Student: A tyrosine set among acidic residues on a helix marks this site on Rof, a protein from Escherichia coli. The binder is a nanobody, numbered sequentially along its chain rather than by an antibody scheme.

The target is: MNDTYQPINCDDYDNLELACQHHLMLTLELKDGEKLQAKASDLVSRKNVEYLVVEAAGETRELRLDKITSFSHPEIGTVVVSES

The starting binder is: QLQLVESGGGLVQPGGSLRLSCEASGFSSRYGYRAWYRQAPGKQRELVAFIDDPPGIFYADSVKGRFTISRDNAKNTVYLQMNSLRPEDTAIYYCAKEFRAYSGSSYHYWGKGTPVTVSS

Backbone model:
Amino acid sequence: MNDTYQPINCDDYDNLELACQHHLMLTLELKDGEKLQAKASDLVSRKNVEYLVVEAAGETRELRLDKITSFSHPEIGTVVVSES
Amino acid sequence: QLQLVESGGGLVQPGGSLRLSCEASGFSSRYGYRAWYRQAPGKQRELVAFIDDPPGIFYADSVKGRFTISRDNAKNTVYLQMNSLRPEDTAIYYCAKEFRAYSGSSYHYWGKGTPVTVSS
């Protein structure tokens, strides 16, 4: 019901920063059930809402951090995203 | 890209004080493990202090009681207040951010460094 952005756990955020810094190809699951593989390229903030910028098949998407269920890569493990 | 920029270094007399700053930019890098290291000429880089979130603070024995690490998350900045400076504190001071992957691996990212010289 409430679509107000909820910041995610700080350690989960740090692992997304790592993914972006190393340009990792993440396996992502979103809260709507979508699953995708996409390269982490950036983290951005707009009006206090935070997004992961990913690239898949030549296309760029911005994923709201609180709409990500999980992300994984062998270098970081599997992270189930939680609220801060 | 994550960028760490140190400032506040300079020349100071023994017994003096300096305050170093480290601003993180690029990503929205507000949290995590932040540290100060230093490297004197011909020596290995050594840990001076770190600050974690949730708060845990560590100081090297050589600086304990003289240096204070702190952070301002709103400015994405970590500080090192250096008091009672000695000639052996002369070094290039680097700030760092450590990422700890849930896999167990850890990674360090470094600023360019800010030189501190303590001499008469």

What happens with arginine in place of the binder's Tyr33 in CDR1 and leucine in place of Ala101 in CDR3?

Tutor: The pair is predicted to be neutral. Every structure and effect on binding here is a computational judgment, not a measurement. Each mutant is compared with the parent, the best design so far, and here neither settles convincingly on Rof.

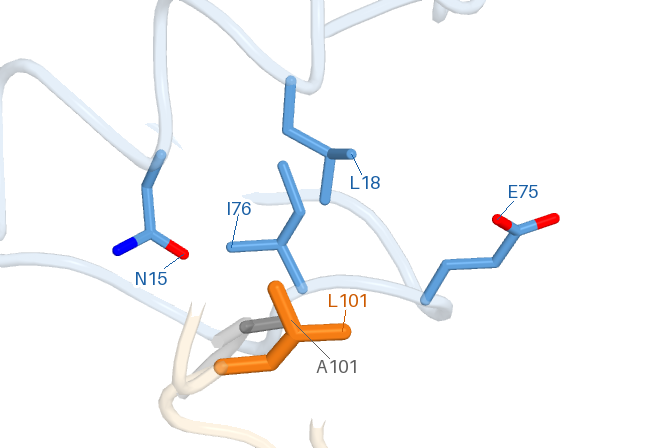
Leucine in place of Ala101, with the old side chain gray, the new one orange, and target residues Asn15, Leu18, Glu75 and Ile76 blue. Dashes in these pictures mark polar contacts in a single prediction; the description keeps to bonds found in a majority of the models.

Student: What about threonine in place of Ser103 in CDR3?

Tutor: That is also predicted to be neutral. The added methyl group leaves the binder's placement just as uncertain.

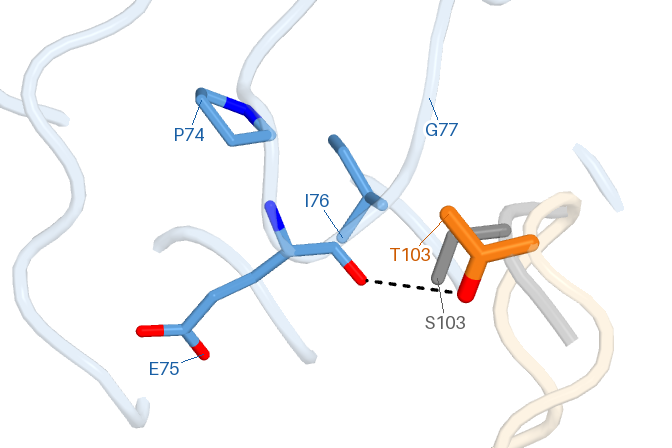
Threonine in place of Ser103, with target residues Pro74 to Gly77.

Student: And that edit plus alanine in place of Phe99, also in CDR3?

Tutor: The calculation rates it as poorly as the parent. Removing the ring yields no reliable complex to interpret.

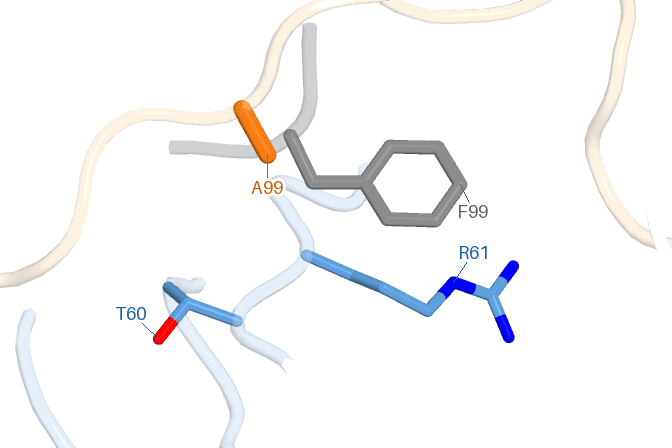
Alanine in place of Phe99, with the old binder overlaid on the new pose and target residues Thr60 and Arg61.

Student: Suppose leucine in place of Ala101 accompanies threonine in place of Ser103?

Tutor: Predicted binding is unchanged. There is still no trustworthy placement, so the starting design remains the parent.

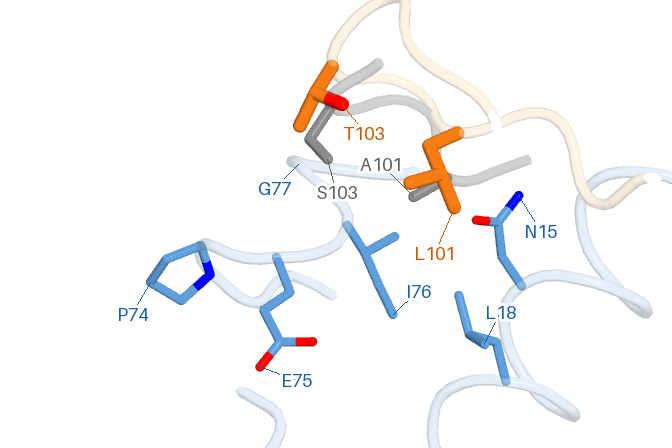
Leucine in place of Ala101 and threonine in place of Ser103, with target residues Asn15, Leu18 and Ile76.

Student: What about leucine in place of Ala101 with alanine in place of Tyr102?

Tutor: This mutant is predicted to bind better, and both edits carry forward. A credible complex appears, with Leu101 against the target's helical Leu18. The binder's Ala102 rests on Rof's Gly77 and forms a backbone-to-backbone hydrogen bond with its Ile76. A small side chain may let the main chains approach, though this mutant alone cannot separate the edits.

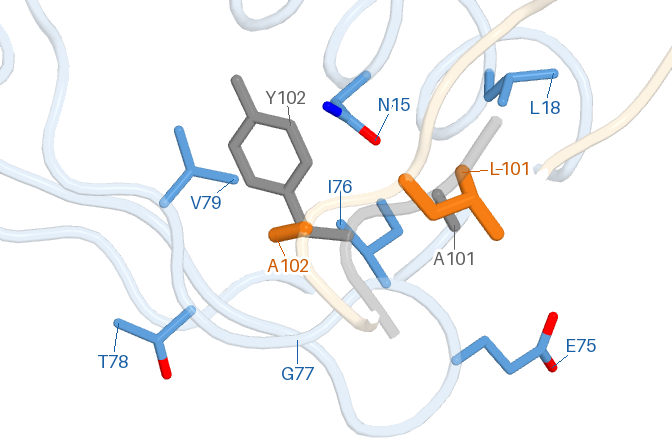
Leucine in place of Ala101 and alanine in place of Tyr102, with target residues Leu18, Ile76 and Gly77.

Student: How does alanine in place of Phe99 fare on this parent?

Tutor: Predicted affinity increases, and the edit is kept. The ring lies against the target's Asp14, Glu17 and Leu18, whereas alanine only grazes Asp14. The binder's Lys97 gains a salt bridge to Rof's Glu17, and its Phe27 meets Rof's Cys20 and Leu43, although its Arg100 loses a salt bridge to Rof's Asp11. Clearing a greasy ring from the acids plausibly lets lysine reach them.

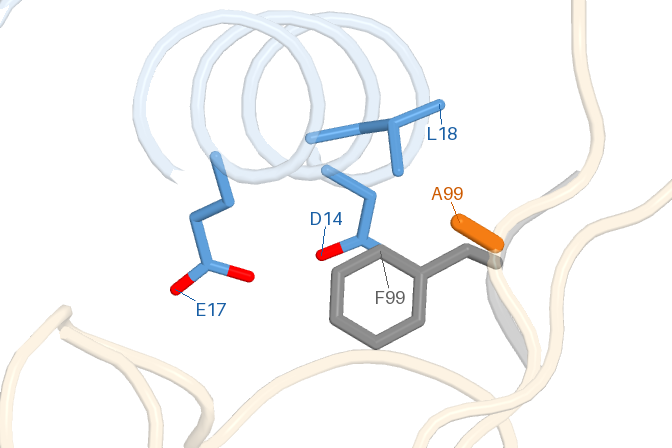
Alanine in place of Phe99, with target residues Asp14, Glu17 and Leu18.

Student: And histidine in place of Ser29 in CDR1?

Tutor: It is predicted to be roughly neutral, so the parent stays. Neither side chain holds a lasting contact. Changes elsewhere may offset each other: the binder's Tyr31 reaches Rof's Tyr13, for instance, while its Tyr107 loses a hydrogen bond to Rof's His22.

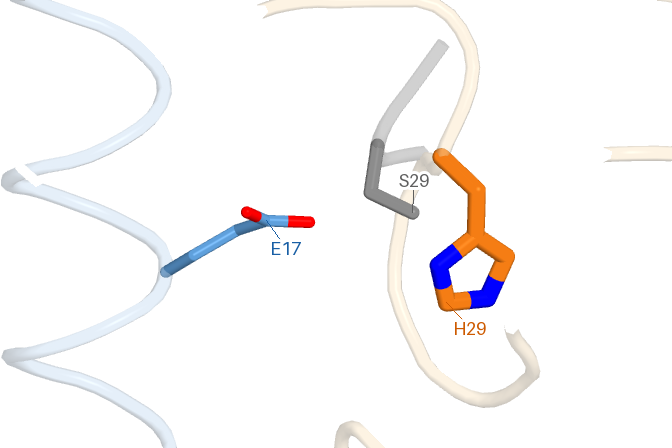
Histidine in place of Ser29, with target residue Glu17.

Student: What about tyrosine in place of Arg100 and phenylalanine in place of Tyr107, both in CDR3?

Tutor: The calculation strongly disfavors them. In the parent, Arg100's backbone hydrogen-bonds to the target's Asn15, while Tyr107 lies against the target's Leu18 and His22, hydrogen-bonding to the latter. The mutant has no dependable placement. Losing the hydroxyl could matter, as could losing a positive charge near an acidic surface.

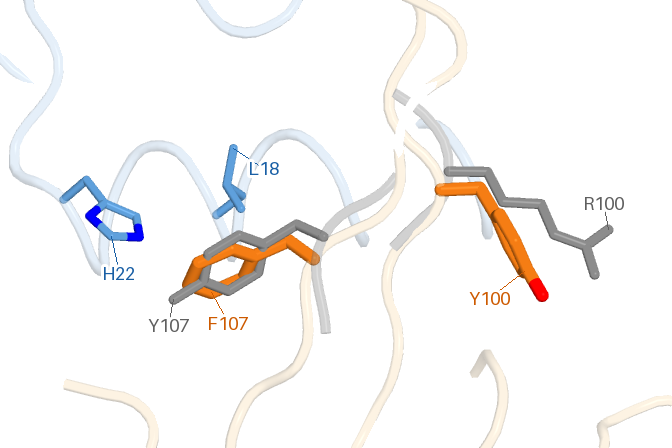
Tyrosine in place of Arg100 and phenylalanine in place of Tyr107, with target residues Leu18 and His22.

Student: And isoleucine in place of Glu98 in CDR3, with threonine in place of Ser103?

Tutor: Predicted affinity increases greatly, making this the parent. Threonine keeps serine's main-chain hydrogen bond with the target's Ile76 and also nestles against that residue. Position 98 only brushes Rof's Asp14 either way, but removing a negative charge may ease repulsion. Either edit could be responsible, and the gain comes despite looser contact of binder Phe27 and Leu101 with target Cys20 and Leu18, respectively.

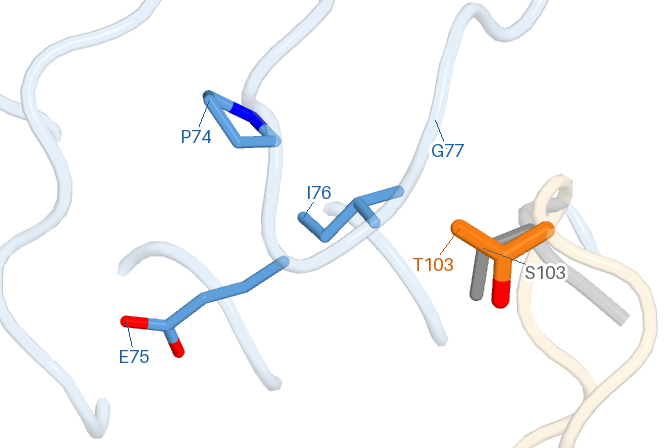
Threonine in place of Ser103, with target residues Pro74 to Gly77.

Student: What about tyrosine in place of both Ser28 in CDR1 and Thr103?

Tutor: That mutant is predicted to bind far worse. Ser28 touches the target's Tyr13, and its replacement also reaches Rof's Glu17 and Leu43. Tyr103 hydrogen-bonds to the backbone of Rof's Pro74 and Glu75 but gives up the main-chain bond with Ile76. The binder's Arg30 also loses its hydrogen bond to the backbone of Rof's Ile8. Those losses may outweigh the added contacts.

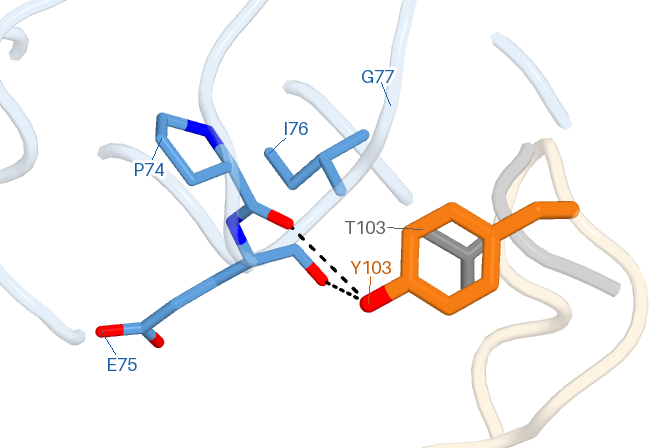
Tyrosine in place of Thr103, with target residues Pro74 to Gly77.

Student: And aspartate in place of Phe58 in CDR2?

Tutor: Predicted affinity stays about level, and the edit is not kept. Neither residue engages Rof consistently, which probably explains why such different chemistry is tolerated.

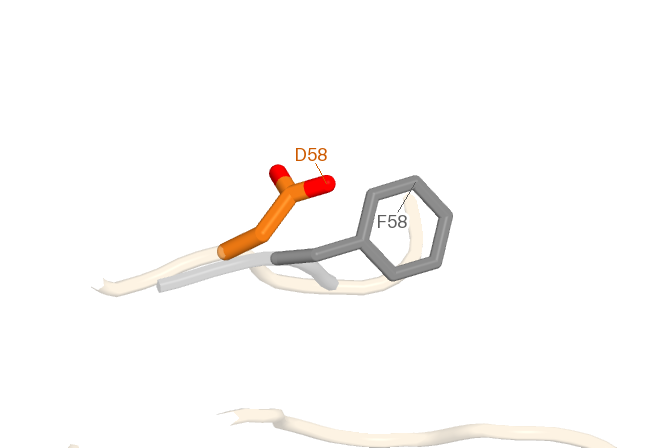
Aspartate in place of Phe58, with no target residue near enough to draw.

Student: What does tyrosine in place of Phe27 in CDR1 do?

Tutor: It is predicted to be deleterious. Phenylalanine has no stable contact in this parent, while tyrosine lies against the target's Glu17, Cys20, Asp42 and Leu43. However, the binder's Arg30 lets go of Rof's Ile8 and Tyr13, suggesting that the loop shifts at a cost.

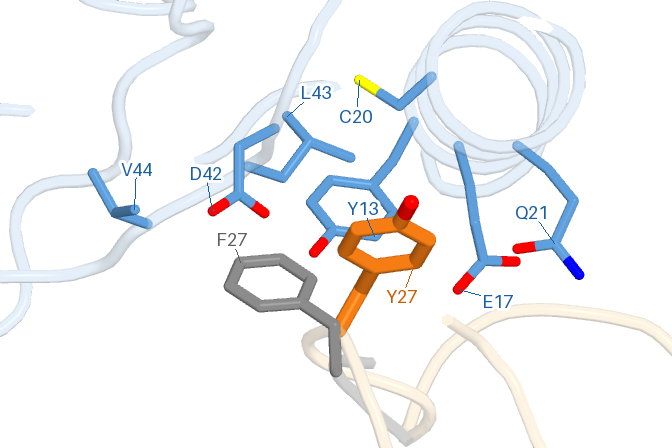
Tyrosine in place of Phe27, with target residues Glu17, Cys20, Asp42 and Leu43.

Student: And that same edit with valine in place of Tyr109 in CDR3?

Tutor: Predicted affinity decreases sharply. Tyr27 meets the target's Cys20 and Asp42, and the binder's Arg30 again loses its hold. Tyr109 skims Rof's Glu17, Leu18 and Gln21, while the shorter valine makes no lasting contact. The steeper drop suggests that this ring matters despite its light touch.

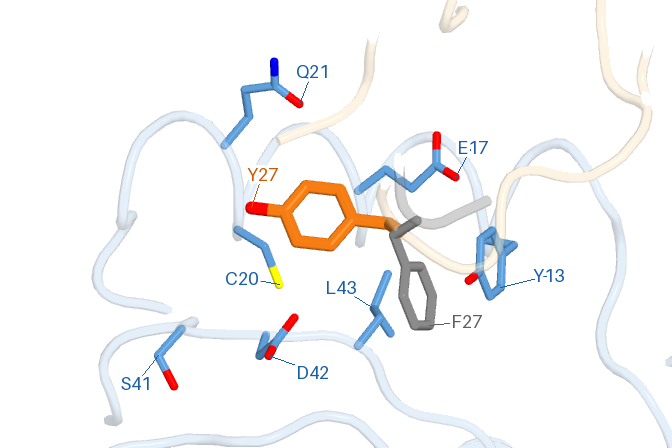
Tyrosine in place of Phe27, with target residues Cys20, Ser41 and Asp42.

Student: What about histidine in place of Ser28 and arginine in place of Lys97 in CDR3?

Tutor: They are predicted to be strongly deleterious. The parent's Ser28 sits against Rof's Tyr13, and its Lys97 forms salt bridges with Rof's Asp14 and Glu17. The mutant cannot be placed reliably. Arginine preserves the charge, so size or shape at either position may be the problem.

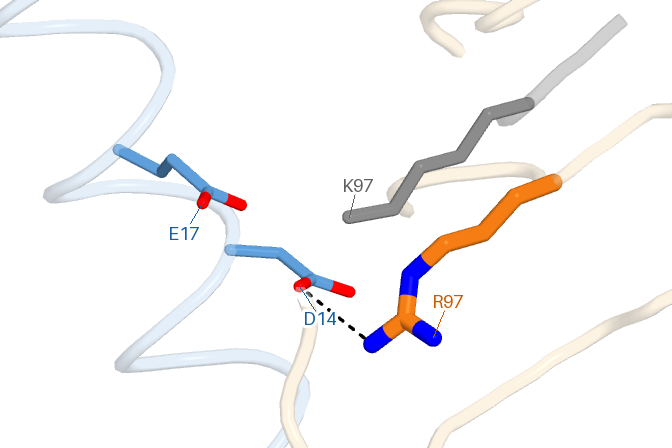
Arginine in place of Lys97, with target residues Asp14 and Glu17.

Student: And tyrosine in place of Phe27 with tryptophan in place of Leu101?

Tutor: This is predicted to bind much worse, with no convincing complex. Leu101 lightly touches the target's Asn15, Leu18, Glu75 and Ile76, between helix and loop. Tryptophan may be too bulky there, since the edit at 27 costs less by itself.

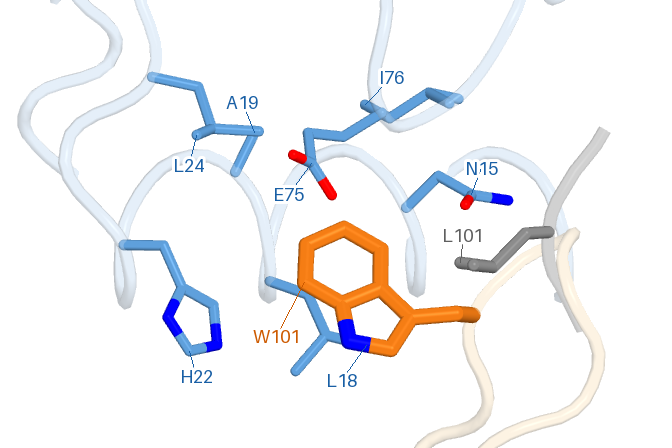
Tryptophan in place of Leu101, with target residues Asn15, Leu18, His22 and Ile76.

Student: What about tyrosine in place of Ala102?

Tutor: The calculation heavily disfavors it. Alanine pairs its backbone with Rof's Ile76 and fits against Gly77 and Thr78, whereas restoring tyrosine leaves no credible placement. This isolates alanine's value and supports the idea that a ring obstructs close approach.

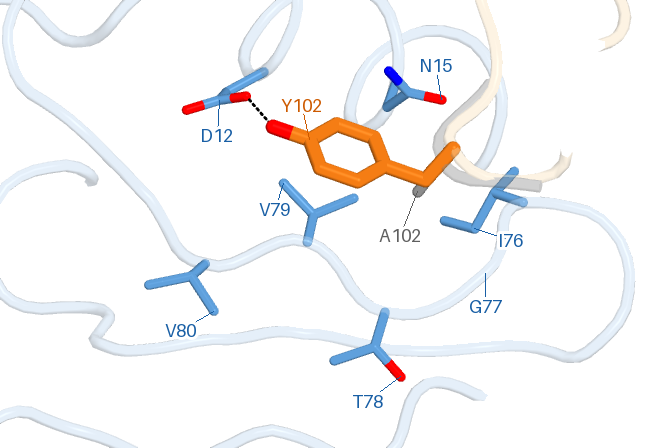
Tyrosine in place of Ala102, with target residues Ile76, Gly77 and Thr78.

Student: And proline in place of Ala99 with serine in place of Thr103?

Tutor: Predicted affinity decreases steeply, and the complex becomes uncertain. Ala99 only grazes Rof's Asp14, but proline could distort the binder's loop. Serine lacks the methyl group that may help threonine fit against Rof's Ile76. The effects cannot be separated.

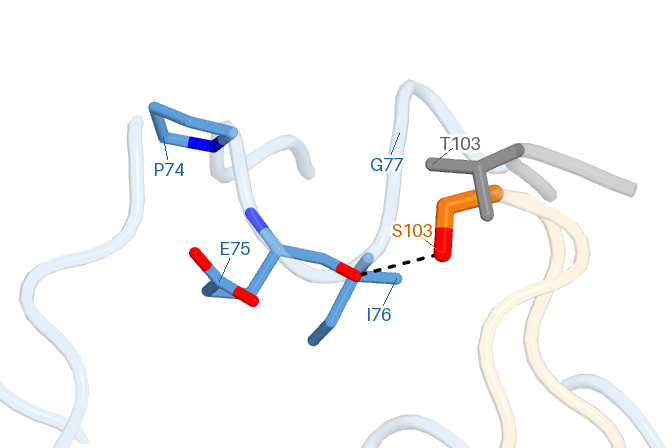
Serine in place of Thr103, with target residues Pro74 to Gly77.

Student: What about valine in place of Arg30 in CDR1 and methionine in place of Ala102?

Tutor: The pair is predicted to be highly deleterious, leaving no reliable placement. Valine lacks arginine's reach and hydrogen-bonding group for the backbone of Rof's Ile8, and methionine may crowd Rof's Gly77 and Thr78. Either could explain it.

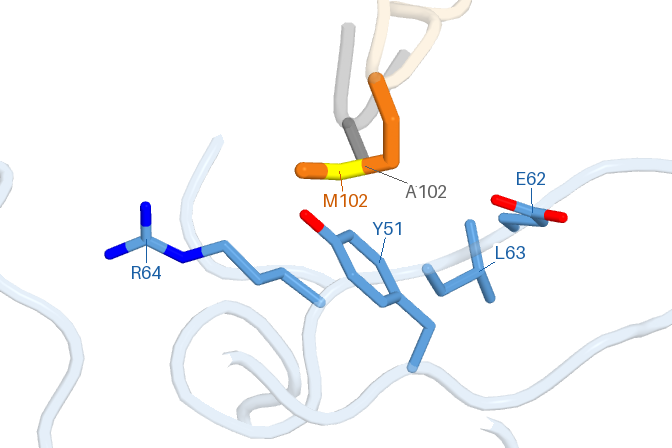
Methionine in place of Ala102, with the old binder overlaid on the new pose and target residues Tyr51, Glu62, Leu63 and Arg64.

Student: Which design comes out best?

Tutor: The one carrying Ile98, Ala99, Leu101, Ala102 and Thr103. It is predicted to bind far better than the start, with moderate confidence in its interface.

Its sequence is: QLQLVESGGGLVQPGGSLRLSCEASGFSSRYGYRAWYRQAPGKQRELVAFIDDPPGIFYADSVKGRFTISRDNAKNTVYLQMNSLRPEDTAIYYCAKIARLATGSSYHYWGKGTPVTVSS

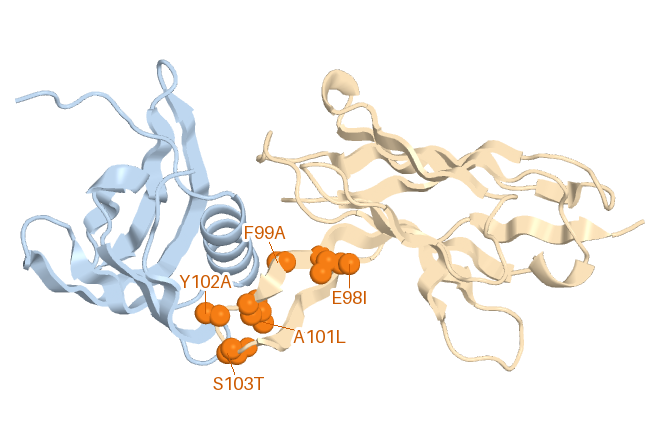
The whole final complex, with the target pale blue, the binder pale orange and side chains that differ from the start as orange spheres.

Student: So what does Rof want from a binder?

Tutor: The predictions favor a compact CDR3 whose Ala102 and Thr103 hydrogen-bond to the backbone of Rof's Ile76. Along the target's helix, they favor lysine at 97 facing Asp14 and Glu17, a small residue at 99, and perhaps no acid at 98. The binder's Arg100 backbone holds Rof's Asn15, and its Tyr107 offers a ring and hydroxyl to Rof's Leu18 and His22. In CDR1, small Ser28 and long Arg30 meet Rof's Tyr13, with the arginine also bonding to Rof's Ile8.

The calculation disfavors aromatic rings at 99 and 102, and probably extra bulk at 28, 101 and 103, though those edits come only in pairs. It also suggests avoiding new contacts that cost the backbone pairing with Rof's loop.